Researcher: A methionine sits on a loop at this site, beside a patch of strands. The target is a carboxypeptidase regulatory-like domain-containing protein from Bythopirellula: MVAAILTASCGGCGSSDRSVVTGHVIRADGSPLALARVIAVSSDGDKTAYASTDTDGSYEITLGSEARGIPPGTYSVYLIEDRGVEEGKMKRTIAKKYTDPNTSGLSIDVVAGESKVFDITTDPP

The starting design is a 93-residue minibinder: SEEEALEKFEKSLEKVRKEILKNPKDPKKKAEKLAEEFKEELKDPKIKALILQEAIKFLYSLEDYEEFKKSKEKLLAMKRVMYYLIDIILKLN

In silico complex, binder last:
């Protein structure tokens, strides 16, 4: 007597599964990477989440929707500096590897129901 | 296909770079025109992610161009095009 009961799962309910991901981005010298973008692309490539860092380097990643958090999964993370708004900030201040999800070395494993703090310390150029 | 979309995007970026080298004005309008040109491609999340990665690679390649080494004004204008474009793409979620 063995009954295999397949329960219908609401695993596709992304908004109920979402987890808040926050952190700080700082440079190796301790200075905050302010007004940058933190971009997280899911491993299957069909979700791109992002954040902008505040003046202290803090960020919270969203899918740009009204709901907080992002769905579970593995995300490759990459960064861009927001250097186009100030004339005196023409040179990159973080290593080039961070500008490509395939070279950044940064990833987040998002687990349903678990808030995550993901702090990033960047290498210099 | 993804490869065709990326090829088309690279060619459009080179065209805008040449436009900026001639006239470094209205970077926001140039970015909006680019985003509109690819509005259908950007509806596909996988193509959107690839285009975004390509845009960022292009942004960080700009300082290697000899024409931009000669003119900070033109370099800054092209960087502004790319930052506006990236922001538009990110907000299309």
């Amino acid at each position: 007597m063995v009954a295999a009961i397949l329960t219908a799962s609401c695993g596709g309910c992304g908004s109920s599964d979402r987890s808040v991901v926050t952190g700080h981005v700082i440079r190796a010298d301790g200075s905050p990477l302010a007004l940058a973008r933190v971009i997280a692309v899911s491993s299957d490539g069909d979700k791109t989440a992002y954040a902008s860092t505040d003046t202290d380097g803090s960020y919270e990643i969203t899918l740009g929707s009204e709901a907080r958090g992002i769905p579970p999964g593995t995300y490759s993370v990459y960064l861009i500096e927001d250097r186009g708004v100030e004339e005196g900030k023409m040179k990159r201040t973080i290593a080039k590897k961070y500008t490509d999800p395939n070279t950044s070395g940064l990833s987040i494993d998002v687990v349903a129901g678990e808030s995550k703090v993901f702090d990033i310390t960047t290498d210099p150029p | 296909s993804e490869e065709e979309a990326l090829e088309k995007f690279e060619k459009s970026l080179e065209k805008v770079r040449k436009e900026i080298l001639k006239n470094p004005k209205d970077p926001k309008k140039k970015a909006e025109k680019l985003a509109e040109e690819f509005k259908e491609e950007l509806k596909d999340p996988k193509i959107k992610a690839l285009i975004l990665q390509e845009a960022i690679k292009f942004l960080y390649s700009l300082e290697d161009y000899e024409e931009f080494k000669k003119s900070k004004e033109k370099l800054l204008a092209m960087k502004r095009v790319m930052y506006y474009l990236i922001d538009i793409i990110l907000k299309l979620n």

Modeller: That methionine is the target's M90, met by the binder's helix 5, while helices 3 and 5 together cover target I39, Y78 and I80. All structures and outcomes here are computed, not measured.

Researcher: Mutations are in the binder, each step building on the best design so far. What is the expected effect of Y83->H?

Modeller: It is expected to diminish binding. This helix 5 tyrosine lies along target E81, D82 and R83, hydrogen-bonding to E81's backbone. Histidine bonds to target R37 instead and keeps only D82 from that loop, so the smaller ring probably covers too little.

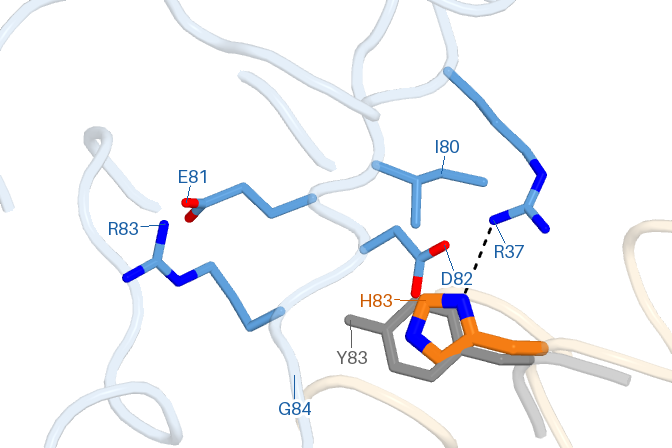
Y83->H near target R37 and E81 to R83, with the old side chain gray, the new orange and target residues blue. The close-ups each come from a single predicted structure, whose polar contacts are dashed; only those that persist from model to model count as bonds in the text.

Researcher: Is P45->L an upgrade or a downgrade?

Modeller: A large predicted downgrade. Proline rests against target D46; with leucine, the binder cannot be placed reliably. Proline's rigidity may shape this part of helix 3.

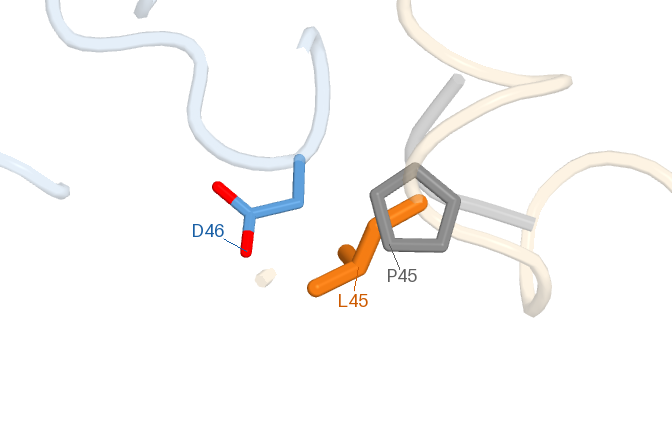
P45->L beside target D46.

Researcher: Is A49->V + L76->M neutral?

Modeller: No, it is predicted to be very detrimental. Valine firms up a faint contact with target V41, and methionine adds target V85 to M90. But binder Q53 loses target Y78, and binder L90 loses target R37. The added bulk may shift the helices, though neither mutation can be blamed alone.

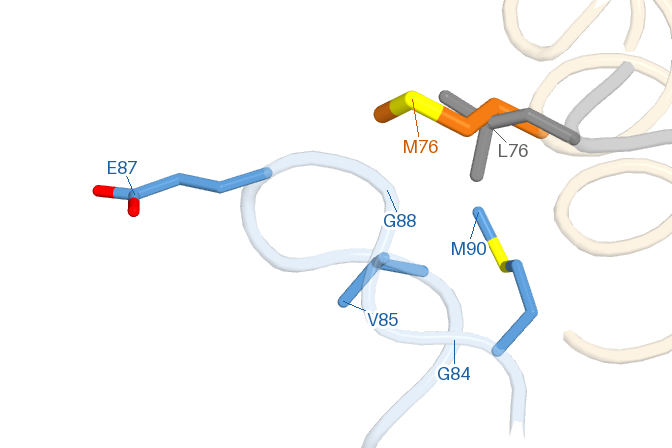
L76->M near target V85 and M90.

Researcher: Is N93->Q bad news?

Modeller: No, the prediction is good news. The terminal asparagine only grazes target L63 and G64. Glutamine's extra length seems to let it hydrogen-bond to target T48's backbone and lie against Y50 and L63. It is carried forward.

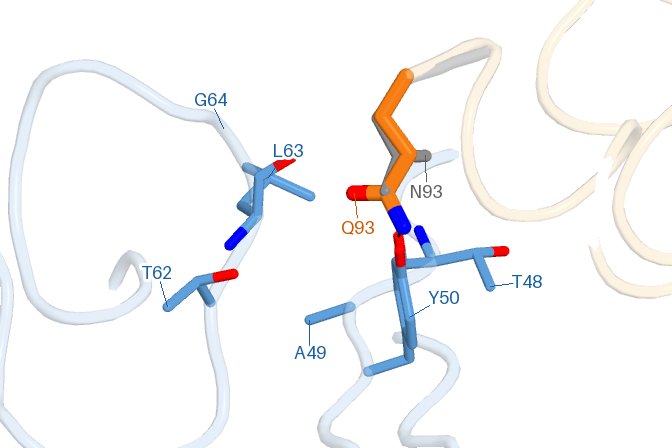
N93->Q near target T48, Y50 and L63.

Researcher: Would Y83->H + L90->S tighten or loosen the grip?

Modeller: Loosen it greatly, the model predicts, with no dependable placement. Tyrosine covers target I80, R83 and G84, and leucine covers R37, I39 and Y50. Smaller, more polar replacements probably strip too much surface from helix 5.

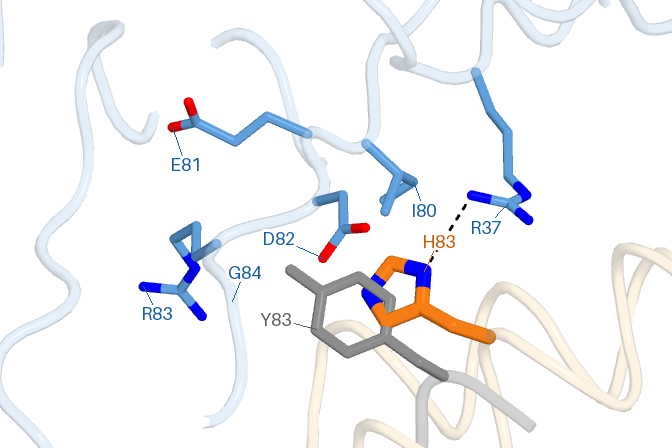
Y83->H near target I80, R83 and G84.

Researcher: What should A49->W + K72->F do?

Modeller: They are expected to diminish binding sharply, leaving the complex uncertain. Alanine only brushes target V41, G45 and T48, and lysine E87 and M90. Tryptophan may not fit, but its effect cannot be separated from phenylalanine's.

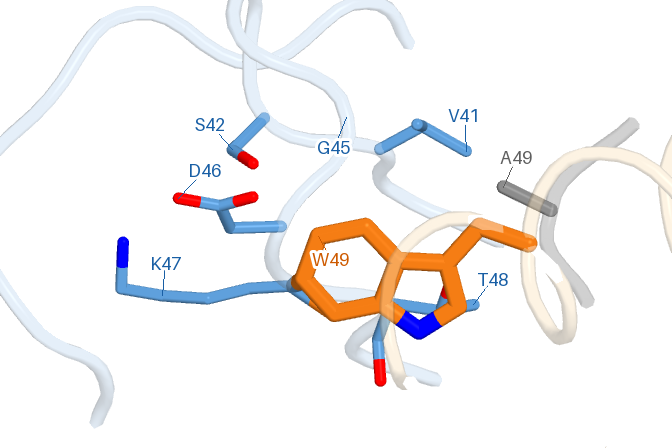
A49->W near target V41, G45 and T48.

Researcher: Upgrade or downgrade for K46->R + L52->V?

Modeller: A large downgrade in the prediction. Arginine meets target G45 where lysine meets D46, and valine, like leucine, hardly reaches the strands. Binder I56, K79 and Y83 lose contacts with target T99, M90 and I80 respectively, suggesting a wider shift.

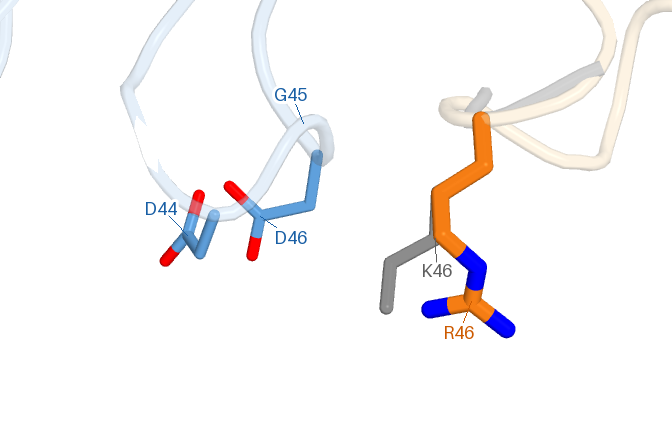
K46->R near target G45 and D46.

Researcher: Is L52->M + Y60->K a neutral change?

Modeller: No, it is modelled as highly detrimental, with no trustworthy arrangement. Leucine contributes little contact, but the helix 3 tyrosine spans target I80, R92 and T99 and bonds to E81's backbone. Replacing that ring with a positive charge near R92 is the likelier cause.

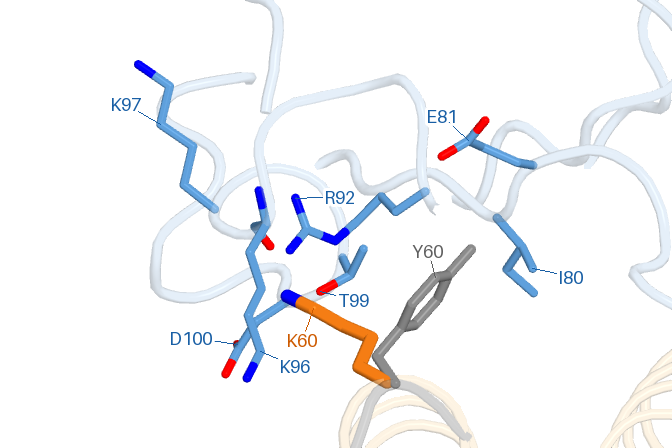
Y60->K near target I80, E81, R92 and T99, with the variant laid onto the earlier design's pose.

Researcher: Is Y83->F + Q93->N bad news?

Modeller: No, it is predicted good news. Phenylalanine keeps target I80 and trades R83 and G84 for R37 and D82, while target R83 now meets binder Y60 and the backbone of L59. The restored asparagine gives up glutamine's hydrogen bond. Since glutamine alone is favored, phenylalanine probably supplies the gain, suggesting the ring matters more than the hydroxyl. Both carry forward.

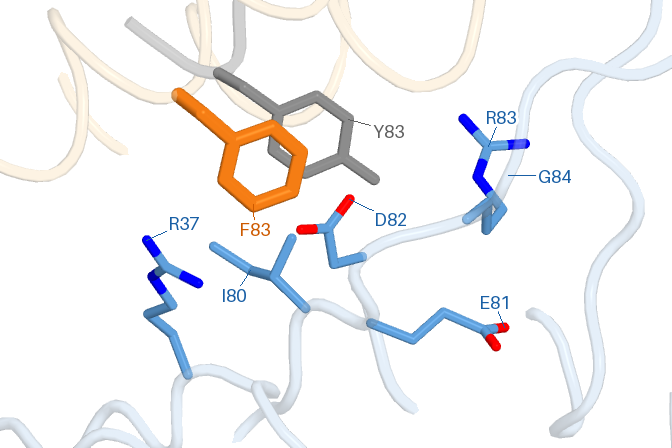
Y83->F near target R37, I80 and D82.

Researcher: Does Q53->I + K79->Y tighten or loosen the grip?

Modeller: It is predicted to loosen it. Isoleucine keeps glutamine's contact with target P101. Tyrosine keeps M90 but forfeits lysine's salt bridge to D82 and bond to R83's backbone. Binder L59 and Y60 also lose target R83, so a weaker hold on that loop may be responsible.

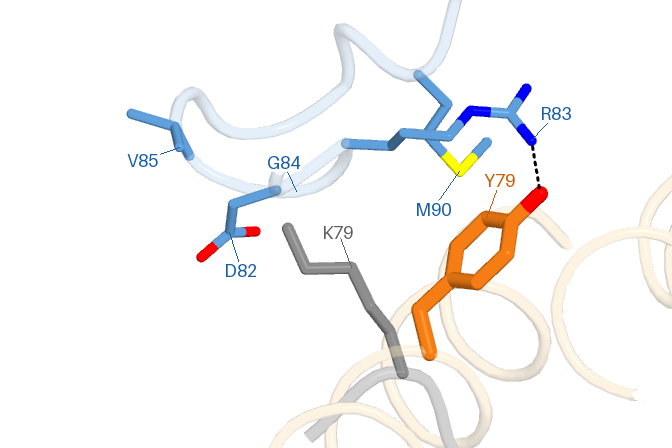
K79->Y near target D82, R83 and M90.

Researcher: What is expected of I56->T + K79->E?

Modeller: They are expected to enhance binding, and both are kept. Threonine retains target Y78 and I80 and adds T99. Glutamate keeps M90 but sits near the like-charged D82, which now pairs with binder R80. Binder Y60 also gains a hydrogen bond to target E81. This rearrangement may outweigh the repulsion, but neither mutation earns separate credit.

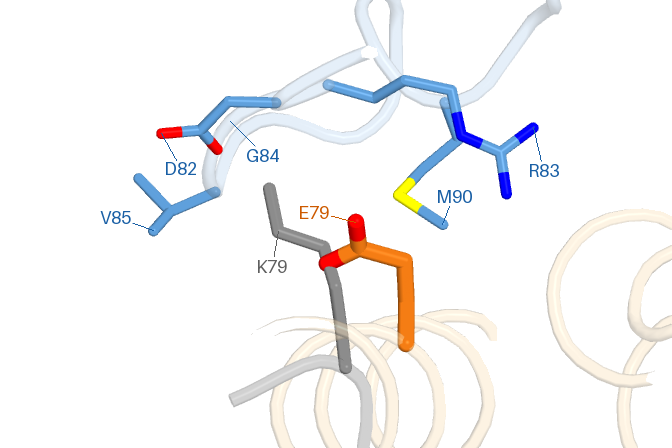
K79->E near target D82 and M90.

Researcher: Is L90->Q an upgrade or a downgrade?

Modeller: A predicted downgrade, despite new salt bridges elsewhere. Leucine covers target R37, I39 and Y50, while glutamine keeps only Y50. This strand patch apparently prefers a nonpolar partner.

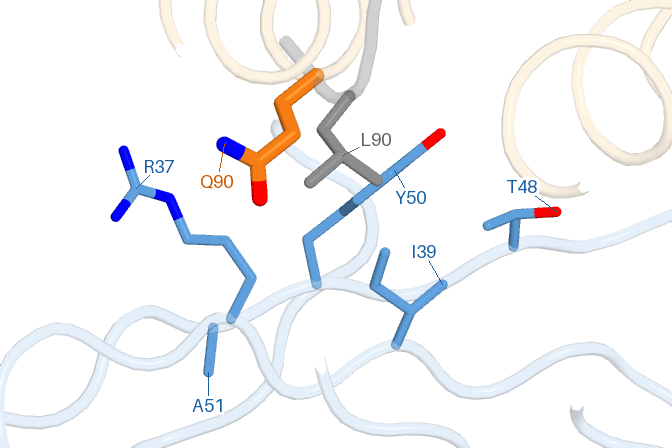
L90->Q near target R37, I39 and Y50.

Researcher: Is E63->I neutral?

Modeller: No, it is computed to be detrimental. The helix 3 glutamate forms a salt bridge with target R83, whereas isoleucine merely skims M90. Binder T56, L59 and Y60 lose contacts too, so the charge pair may steady the helix.

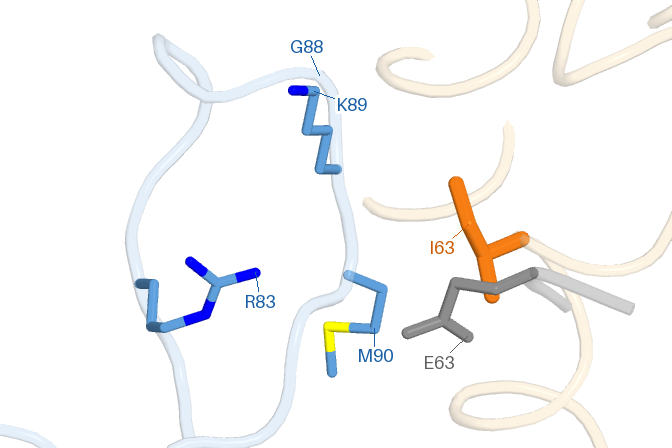
E63->I near target R83 and M90.

Researcher: Is R80->E + D87->S bad news?

Modeller: Yes, very bad news in the prediction. Glutamate loses arginine's salt bridge to target D82 and finds no stable partner. Serine reduces aspartate's salt bridge with target R37 to a hydrogen bond. Helix 5 probably depends on this charge matching, though the shares are unclear.

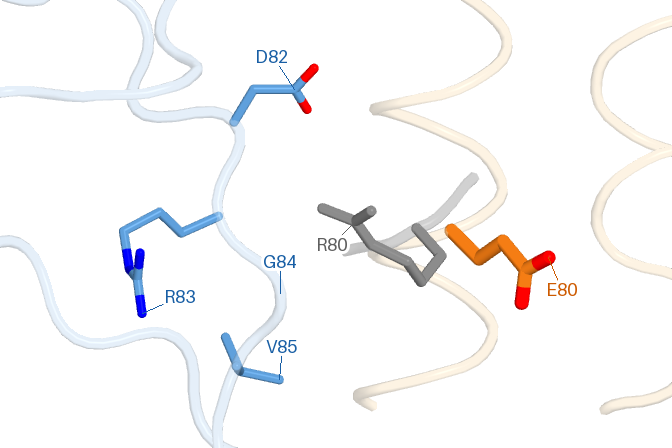
R80->E near target D82.

Researcher: Would E63->R tighten or loosen the grip?

Modeller: It is predicted to loosen it greatly. The bridge to target R83 goes, as with isoleucine, and arginine also brings positive charge near target R92. That repulsion may explain the larger penalty.

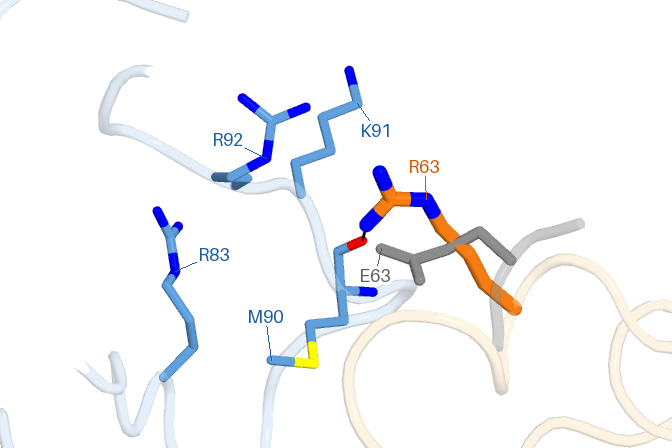
E63->R near target R83 and R92.

Researcher: What is the expected effect of L52->I + L76->A?

Modeller: Essentially none is expected, so the best design so far stands. Position 52 stays in slight contact with target T48 and Y78, and alanine gives up only a glancing touch on G84 and M90. Both positions seem peripheral here.

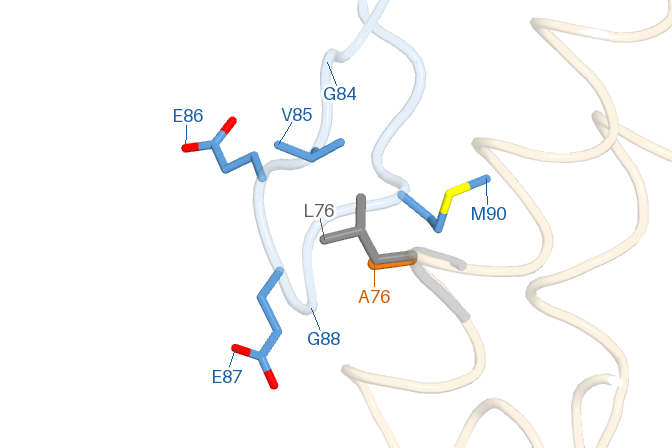
L76->A near target G84 and M90.

Researcher: Which design is best overall?

Modeller: The one carrying I56->T + K79->E + Y83->F, predicted to bind far better than the start, with a confidently modelled interface: SEEEALEKFEKSLEKVRKEILKNPKDPKKKAEKLAEEFKEELKDPKIKALILQEATKFLYSLEDYEEFKKSKEKLLAMERVMFYLIDIILKLN

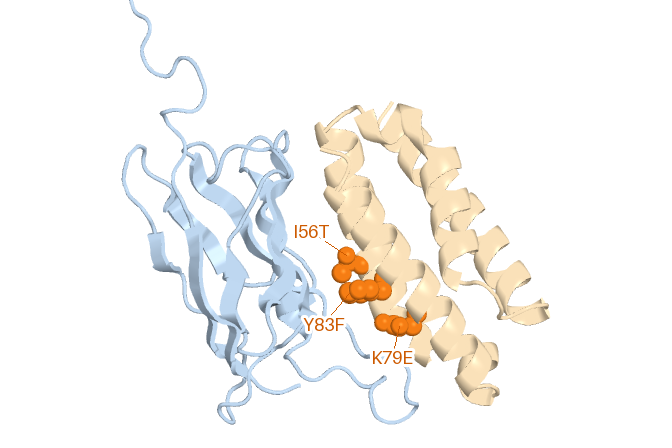
The final complex, with the target pale blue, the binder pale orange and side chains that differ from the start as orange spheres.

Researcher: What does this target want from a binder?

Modeller: The predictions favor a core around target I80, made of binder T56, Y60, F83 and I86, with large aromatic rings at 60 and 83. Binder L90 supplies nonpolar cover for target I39 and Y50, and binder L75 and E79 meet target M90. Around these, the predictions favor complementary charges: binder E63 for target R83, binder R80 for target D82, and binder D87 for target R37. They also favor keeping proline at binder position 45.

They disfavor histidine at binder position 83, polar residues at 90, and losing the acid at 63, especially to arginine. Extra bulk at 49 and lysine at 60 also look risky, though those appear only in paired mutations.